Mutating a minibinder against a short-chain dehydrogenase/reductase

A tyrosine, the classic catalytic residue of this enzyme family, sat within the binding site on dehydrogenase/reductase SDR family member 4 from Neoheterodontei. The binder was a 66-residue protein with three helices. All structures and outcomes below came from a structural model, so they are plausible predictions that no experiment has checked.

Target sequence: MGKFKEKVAIVTASSDGIGFAIAERLASEGACVMVSSRKHQNVDGAVRELKDKGYYHVSGMVCHVANKEHRSRMIEKTVEEFGGIDFLVSNAAVNPIFGPILDSTEEAWDKIFDVNVKSTFFLVKEVVPYMVKRGGGSIVIVSSQGGYTPSQLMGAYSVSKTALLGLVKALVPQLTQMNIRVNAIAPGVIKTRFSEKLWKGNNEISDNYLNTIPLRRFAEAYECAGAVSFLLSDDASYVTGETVAISGGVSNRL

Starting binder: EKMTRDEIIEAIMELLEELFETDPREMLRVFMELPNMTIESLEDMLEQLEEQYAQKEANGDGDDDR

Computed backbone of the complex, before any changes:
Amino acid sequence: MGKFKEKVAIVTASSDGIGFAIAERLASEGACVMVSSRKHQNVDGAVRELKDKGYYHVSGMVCHVANKEHRSRMIEKTVEEFGGIDFLVSNAAVNPIFGPILDSTEEAWDKIFDVNVKSTFFLVKEVVPYMVKRGGGSIVIVSSQGGYTPSQLMGAYSVSKTALLGLVKALVPQLTQMNIRVNAIAPGVIKTRFSEKLWKGNNEISDNYLNTIPLRRFAEAYECAGAVSFLLSDDASYVTGETVAISGGVSNRL
Amino acid sequence: EKMTRDEIIEAIMELLEELFETDPREMLRVFMELPNMTIESLEDMLEQLEEQYAQKEANGDGDDDR
């Protein structure tokens, strides 16, 4: 029985990628986990995969995080099935446009901030009463290296990821009064099968990517999940208001 | 039948190179972000890029003056 026995976690955008690795890690440590994503088949697939691995206290819900009714139904289902909420991992984000930042449209800006920033805040606000009822809680917001070092082709998205760093700080004074900790992670490059092909097929391209990373490798998704597990756990009881870069040593601001 | 995460990422990078002729360092920054995204976000991004490409063709952008 793991360190999160009887703990209940919501992980948004968790049908694949780092969100799934986080959901799996929490389930493997004894948590009840609500998995969510925007598409029914992806949610069902993720829940089935977790159950096939022996993690039976998992459930899923389609949730477009910018939709208040969807957030409400996900929270209600989580409480109904698992009895409360102890952890929130907010991982959903979108980028609806590429190009120079001055070519961004008002519609793209609205969408990016609505999903990446506003929905994150309101999801936090909406889980807080349930965490208070449980005697406290812990929240991890997933930002990005792009929040420190913006991409010029994903400029508004990068600004939204920077905004999440500030949101974590802004939440601390009120959440600490409620025995709730809030932190973020800023992942760097996560290994994919595509990146493995680059290593095997083209050393020049691989060298260009890896030269920016002091550890000289991409991270595994489970390495991000480990940092989230620590931040959610009582081992991080004095850690709040922090962003942990998971970058292999890629330079950030001080 | 459906594209994998890796196929979607590759398609995105190919379209970006065709659309934006930006320096290699910026392409690397985009590539560093894409693996961190969900497949649903990647699918939406690819669809958007295909739309941007179609709009560029409709506007006659690029070097096809003679």
């Amino acid at each position: 029985m793991g360190k999160f026995k009887e703990k209940v976690a919501i992980v948004t955008a968790s049908s694949d990628g780092i969100g799934f690795a986080i959901a799996e890690r929490l389930a493997s440590e004894g948590a009840c986990v609500m998995v969510s994503s925007r598409k029914h088949q992806n949610v069902d697939g993720a829940v089935r995969e977790l159950k096939d691995k022996g993690y039976y206290h998992v459930s899923g819900m389609v949730c477009h995080v910018a939709n208040k009714e969807h957030r409400s139904r996900m929270i209600e289902k989580t409480v109904e099935e698992f009895g409360g909420i102890d952890f929130l991992v907010s991982n959903a984000a979108v980028n609806p446009i590429f190009g120079p930042i001055l070519d961004s449209t008002e519609e793209a800006w609205d969408k990016i901030f609505d999903v990446n920033v506003k929905s994150t805040f309101f999801l936090v606000k909406e889980v807080v009463p349930y965490m208070v009822k449980r005697g406290g809680g812990s929240i991890v917001i997933v930002s990005s290296q792009g929040g420190y070092t913006p991409s010029q082709l994903m400029g508004a998205y990068s600004v939204s990821k920077t905004a999440l760093l500030g949101l974590v700080k802004a939440l601390v004074p009120q959440l600490t009064q409620m025995n709730i900790r809030v932190n973020a992670i800023a992942p760097g490059v996560i290994k994919t099968r595509f990146s493995e092909k680059l290593w095997k097929g083209n050393n020049e391209i691989s060298d260009n990517y890896l030269n920016t990373i002091p550890l000289r490798r991409f991270a595994e998704a489970y390495e991000c999940a480990g940092a989230v597990s620590f931040l959610l756990s009582d081992d991080a009881s004095y850690v709040t208001g922090e962003t942990v870069a998971i970058s292999g040593g890629v330079s950030n601001r001080l | 039948e459906k594209m994998t995460r890796d196929e979607i990422i590759e398609a995105i990078m190919e379209l970006l190179e065709e659309l934006f002729e930006t320096d290699p360092r910026e392409m690397l920054r985009v590539f560093m972000e894409l693996p961190n995204m969900t497949i649903e976000s990647l699918e939406d991004m690819l669809e958007q890029l295909e739309e941007q490409y179609a709009q560029k063709e409709a506007n006659g952008d690029g070097d096809d003056d003679r």

Each mutant was compared with the parent sequence, meaning the best binder so far. Mutated residues always belong to the binder, and their contact partners to the target.

The first mutant changed Met37 to Trp and Thr38 to Tyr, in the loop between helices 2 and 3. Met37 had rested against the target's Tyr157, and Thr38 against Ala13. The predicted effect was negative. The model could not place this binder reliably, perhaps because the two large rings did not fit together.

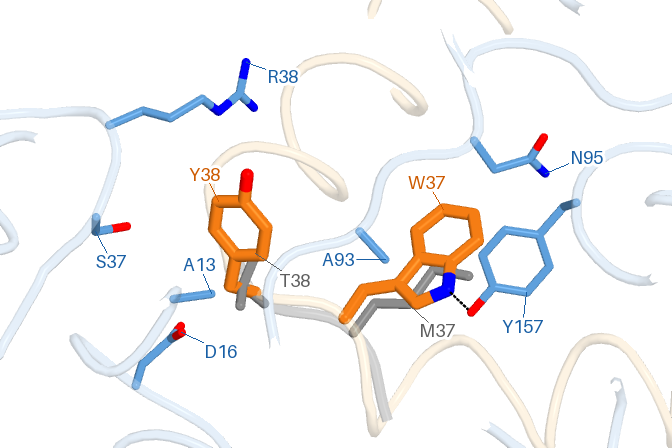
Met37 to Trp and Thr38 to Tyr near target Tyr157 and Ala13, with old side chains gray, new ones orange and target residues blue. Dashes in these pictures mark polar contacts in a single prediction; the text counts only contacts that most of the models share.

Next came Asp6 to Met in helix 1, with Ile39 to Thr and Asp44 to Tyr in helix 3. The old residues had touched target Arg193, Asp16 and Arg38, respectively. Predicted affinity was lower. Met6 moved to Phe194 and Lys197, Thr39 added a hydrogen bond to Asp16, and Tyr44 lay against Val94 and Pro96. These gains may not have repaid the loss of Asp44's salt bridge and Asp6's hydrogen bond.

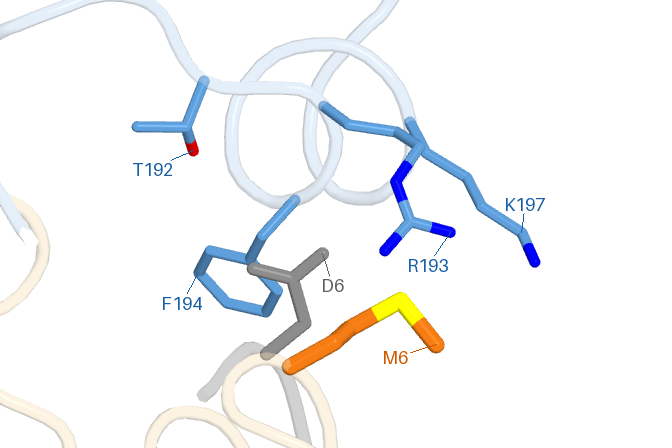
Asp6 to Met beside target Arg193, Phe194 and Lys197.

Glu10 to Asp in helix 1 was paired with Phe20 to Trp in the following loop. Glu10 had touched target Phe194, while Phe20 covered Phe98, Gly99 and Leu153. Predicted binding was essentially unchanged, and the parent stayed. Both replacements kept those contacts and Trp20 also reached Pro100, suggesting that this patch had room for a larger ring.

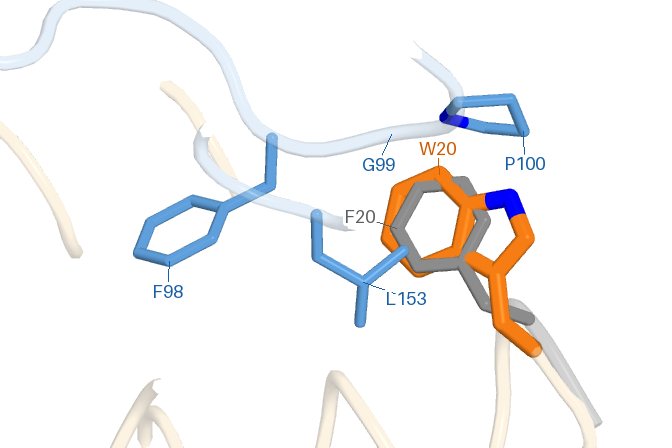
Phe20 to Trp beside target Phe98, Gly99, Pro100 and Leu153.

Another mutant combined Glu10 to Trp, Glu26 to Gln and Ile39 to Arg. Glu26, in helix 2, had hydrogen-bonded to target Ser151 and the backbone of Gln152 and Leu153; the other two had touched Phe194 and Asp16. The combination was expected to hurt. Gln26 held only Gln152, Trp10 merely grazed Leu198, and Arg39 formed no salt bridge with Asp16. An amide accepts fewer hydrogen bonds than a carboxylate, which may have mattered at position 26.

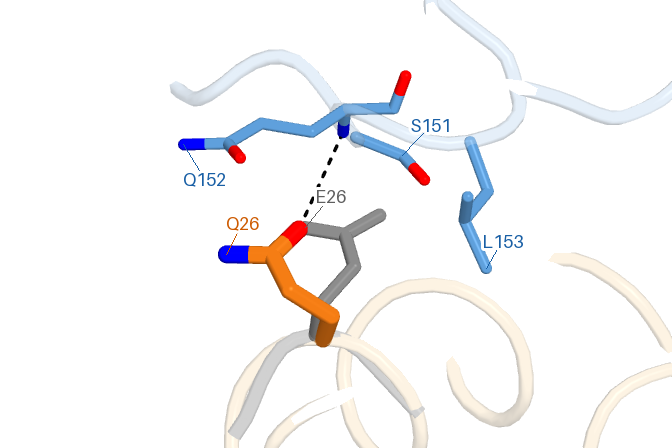
Glu26 to Gln beside target Ser151, Gln152 and Leu153.

Leu16 to Val, Phe31 to Tyr and Ser41 to Val altered one residue in each helix. Leu16 had touched target Phe98, Phe31 had lain among Phe194, Ser195, Tyr209 and Phe218, and Ser41 had bonded to the backbone of Ala93. By the model, this mutant was more likely to bind, and it became the parent. Tyr31 hydrogen-bonded to Thr192, Ser195 and the backbone of Ile190 and Thr192, while Val16 kept Phe98 and Val41 met Val94. The added hydroxyl probably suited this partly polar pocket, though its contribution was not isolated.

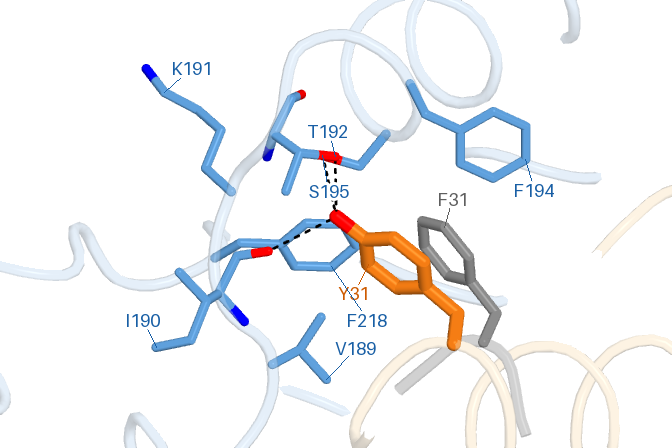
Phe31 to Tyr among target Ile190, Thr192, Phe194 and Ser195.

In helix 2, Met32 was then changed to Arg and Asn36 to His. Met32 had contacted target Gln145, Gly188 and Val189, and Asn36 had touched Ile18. The pair was predicted to boost binding and was carried forward. Arg32 kept methionine's contacts and bonded to the backbone of Thr149; His36 added Pro187 and a bond to the backbone of Gly188. Both apparently combined packing with polar groups able to satisfy the target's main chain.

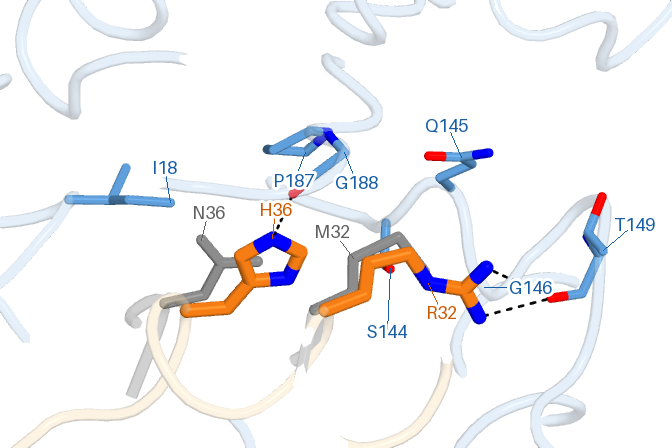
Met32 to Arg and Asn36 to His near target Ile18, Thr149, Pro187 and Gly188.

Pro35 to Met in helix 2 came with Met45 to Leu in helix 3. Pro35 had sat against target Ile190 and Thr192, and Met45 against Asn95 and Phe98. Predicted affinity was much lower. Met35 kept both partners, but Leu45 lost Asn95 and the binder's Tyr31 lost its backbone bonds. The longer side chain at 35 may have crowded that loop, although the contacts hardly explained so large a drop.

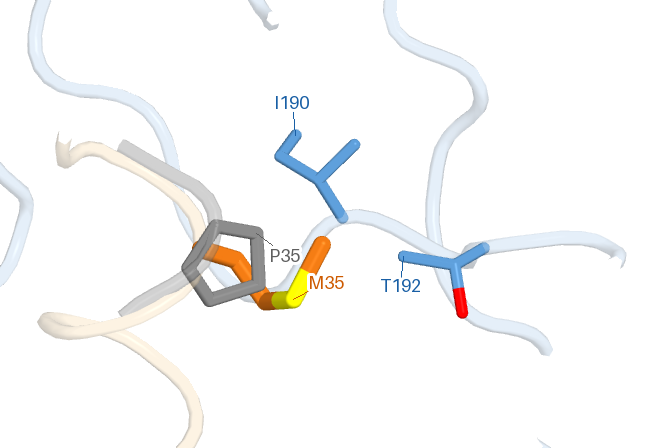
Pro35 to Met beside target Ile190 and Thr192.

Helix 2 next received Tyr31 to Arg, Glu33 to Asp and Pro35 to Tyr. Tyr31 and Pro35 had shared the target loop around Thr192, while Glu33 had hydrogen-bonded to Ser144, Tyr157 and the backbone of Gly146. The predicted effect was strongly negative. Arg31 touched only Trp199, Tyr35 shifted to Val189, and Asp33 kept only the bond to Ser144, probably being too short for the others.

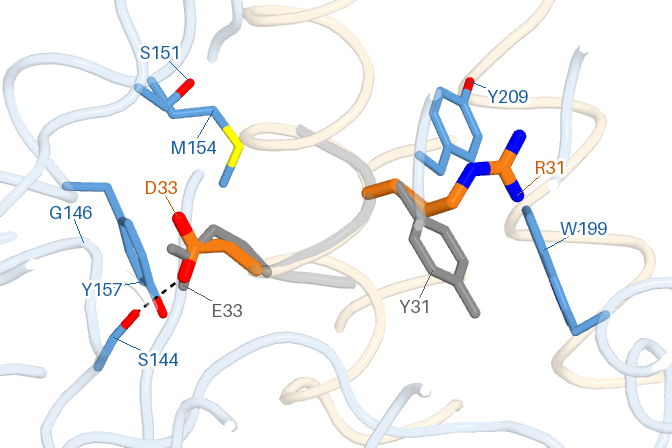
Tyr31 to Arg and Glu33 to Asp near target Trp199, Ser144 and Tyr157.

A further mutant carried Phe20 to Val, Tyr31 to Glu and Pro35 to Gln. Phe20 had covered the target's Phe98 patch, and the other two had held the Thr192 loop. The model rated it far less likely to bind. Val20 reached only Leu153 and Glu31 only Phe194, while Gln35 bonded to Thr192. Removing both aromatic rings likely cost more than that bond returned.

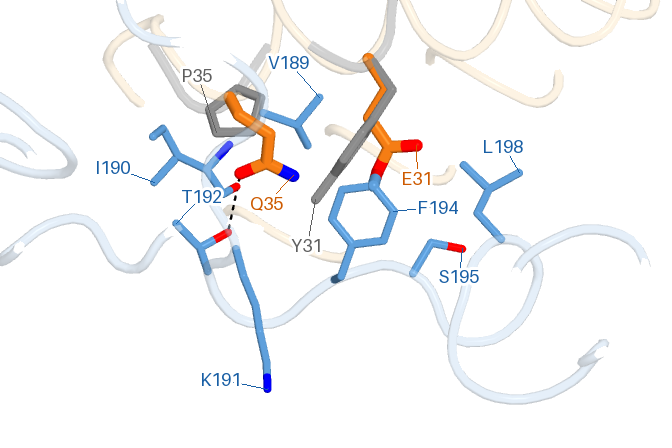
Tyr31 to Glu and Pro35 to Gln near target Thr192, Phe194 and Ser195.

Glu26 to Arg, Glu33 to Arg and Met37 to Gln followed. Glu26 had bonded to the target loop at Ser151, and both Glu33 and Met37 had touched Tyr157. These mutations were predicted to diminish binding severely. No dependable binding mode emerged, plausibly because bulky hydrogen-bond donors had replaced two well-connected acceptors.

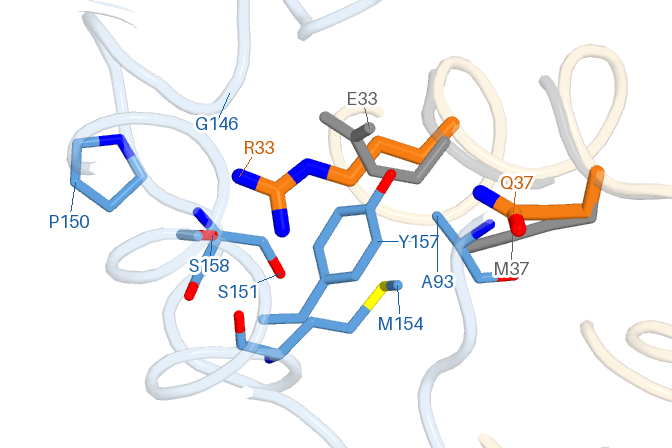
Glu33 to Arg and Met37 to Gln near target Met154 and Tyr157, overlaid on the parent's pose.

Asp6 to Ala was tried with Arg32 to Asn and Glu33 to His. Asp6 had touched target Arg193, Arg32 had reached Gln145 and Thr149, and Glu33 had bonded to Ser144, Gly146 and Tyr157. This was expected to hurt considerably. Ala6 just brushed Phe194, Asn32 lost Gln145 and Thr149 despite a new bond to the backbone of Val189, and His33 bonded only to Ser144. Reach and hydrogen-bond geometry seemed to matter here.

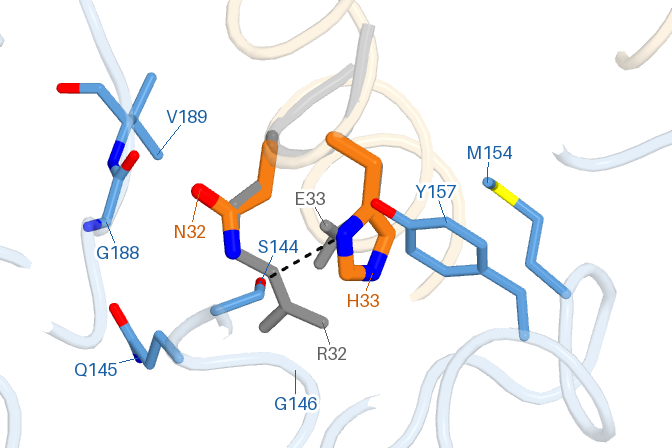
Arg32 to Asn and Glu33 to His near target Ser144, Gln145, Tyr157 and Val189.

Then came Pro35 to Thr, Met37 to Phe and, in helix 3, Gln52 to Arg. Pro35 had touched target Ile190 and Thr192, Met37 only Tyr157, and Gln52 the backbone of Phe98. The predicted effect was positive, making this the new parent. Phe37 contacted Ala93, Val94, Asn95, Met154 and Tyr157, Thr35 added a bond to the backbone of Ile190, and Arg52 preserved glutamine's bond. Fuller packing may have outweighed the loss of Tyr31's backbone bonds and Glu33's bond to Tyr157.

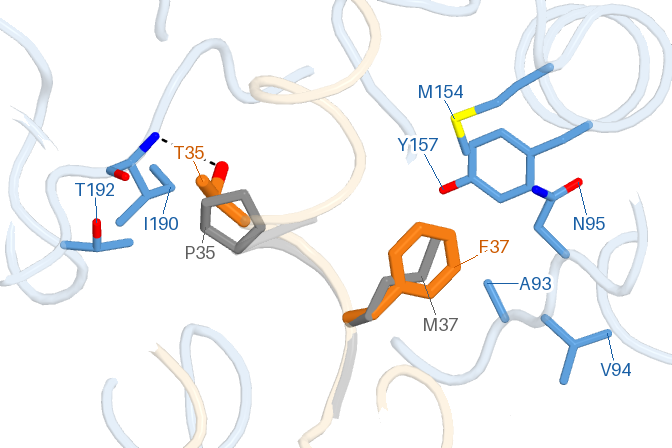
Met37 to Phe and Pro35 to Thr near target Val94, Met154, Tyr157 and Ile190.

The next mutant changed Asp6 to Ser, Arg29 to Leu in helix 2, and Glu40 to Gln in helix 3. Asp6 had touched target Thr192 and Arg193, and Arg29 had touched Ser151. Glu40 had bonded to Ser37, Asn42 and the backbone of Arg38 and Lys39, with a salt bridge to Arg38. Predicted affinity fell steeply, and the binder's position became uncertain. Neutralizing Glu40 in that basic pocket was one possible cause.

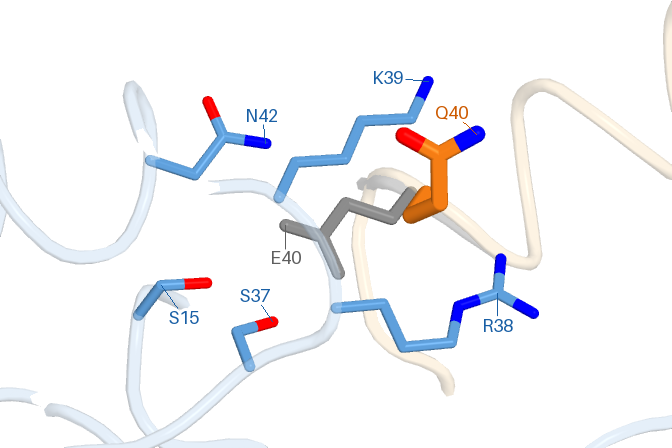
Glu40 to Gln among target Ser37, Arg38, Lys39 and Asn42, overlaid on the parent's pose.

Val16 to Ile, Leu28 to Ile and Glu33 to Thr were tested together. Val16 had touched target Phe98, helix 2's Leu28 had touched Tyr209, and Glu33 had bonded to Ser144 and Gly146. The model judged binding less likely. Both isoleucines kept the old contacts, and Ile28 added Ile205. Thr33 still lay against Met154 and Tyr157 but made no hydrogen bonds, the likeliest source of the loss.

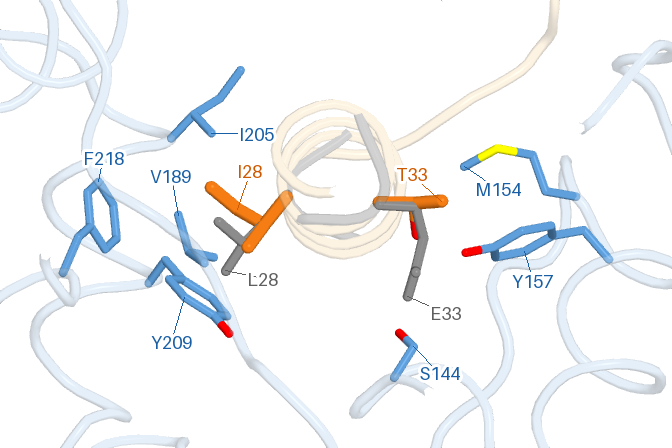
Glu33 to Thr and Leu28 to Ile near target Ser144, Tyr157, Ile205 and Tyr209.

Tyr31 to Ile was combined with Glu40 to Gln and Val41 to Ile. Tyr31 had bonded to target Thr192 and Ser195, Glu40 had occupied the Arg38 pocket, and Val41 had touched Val94. The mutations were predicted to diminish binding. Ile41 kept Val94, but Ile31 touched only Leu198, and Gln40 lost all of glutamate's polar bonds. Two anchors had apparently weakened at once.

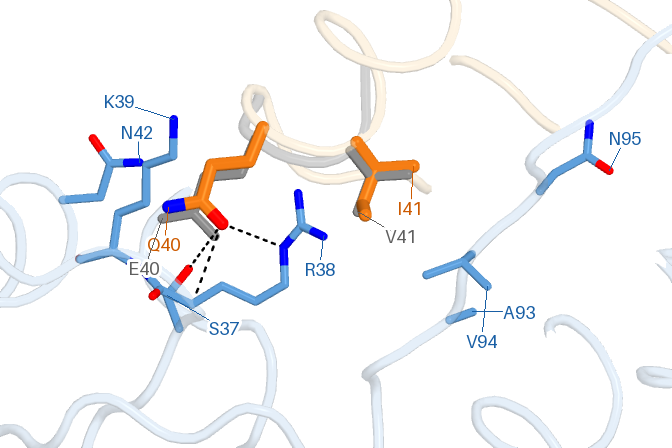
Glu40 to Gln and Val41 to Ile near target Arg38, Lys39, Asn42 and Val94.

The best design therefore carried Val16, Tyr31, Arg32, Thr35, His36, Phe37, Val41 and Arg52. Its predicted affinity was far higher than the starting binder's, and its interface was modelled with confidence.

Final binder: EKMTRDEIIEAIMELVEELFETDPREMLRVYRELTHFTIEVLEDMLEQLEERYAQKEANGDGDDDR

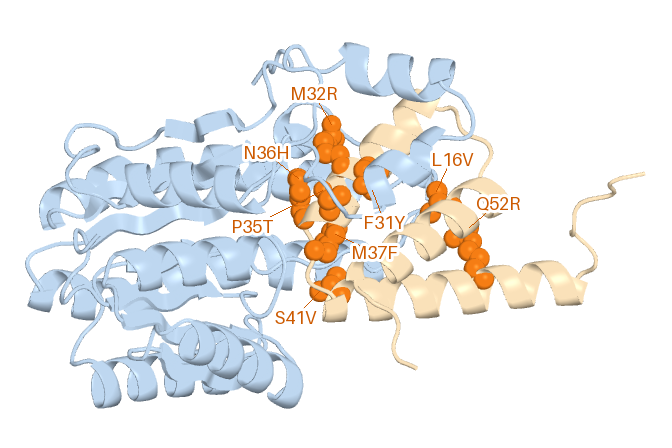
The whole final complex, with the target pale blue, the binder pale orange and the mutated side chains as orange spheres.

Because mutations came in groups, the lessons for single positions remained inferences. The predictions favored glutamates at binder positions 26, 33 and 40, accepting hydrogen bonds around target Ser151, Ser144 and Arg38, with Asp44 adding a salt bridge. They favored rings matched to their surroundings: Phe or Trp at 20 over target Phe98, Tyr at 31 by Thr192 and Ser195, and Phe at 37 against Tyr157. Arg32, Thr35 and His36 paired packing with bonds to the target's backbone. By the model, the changes to avoid were shortening, neutralizing or reversing the charge of those glutamates, removing the rings at 20 and 31, placing long or bulky side chains at 35, and putting large rings at both 37 and 38.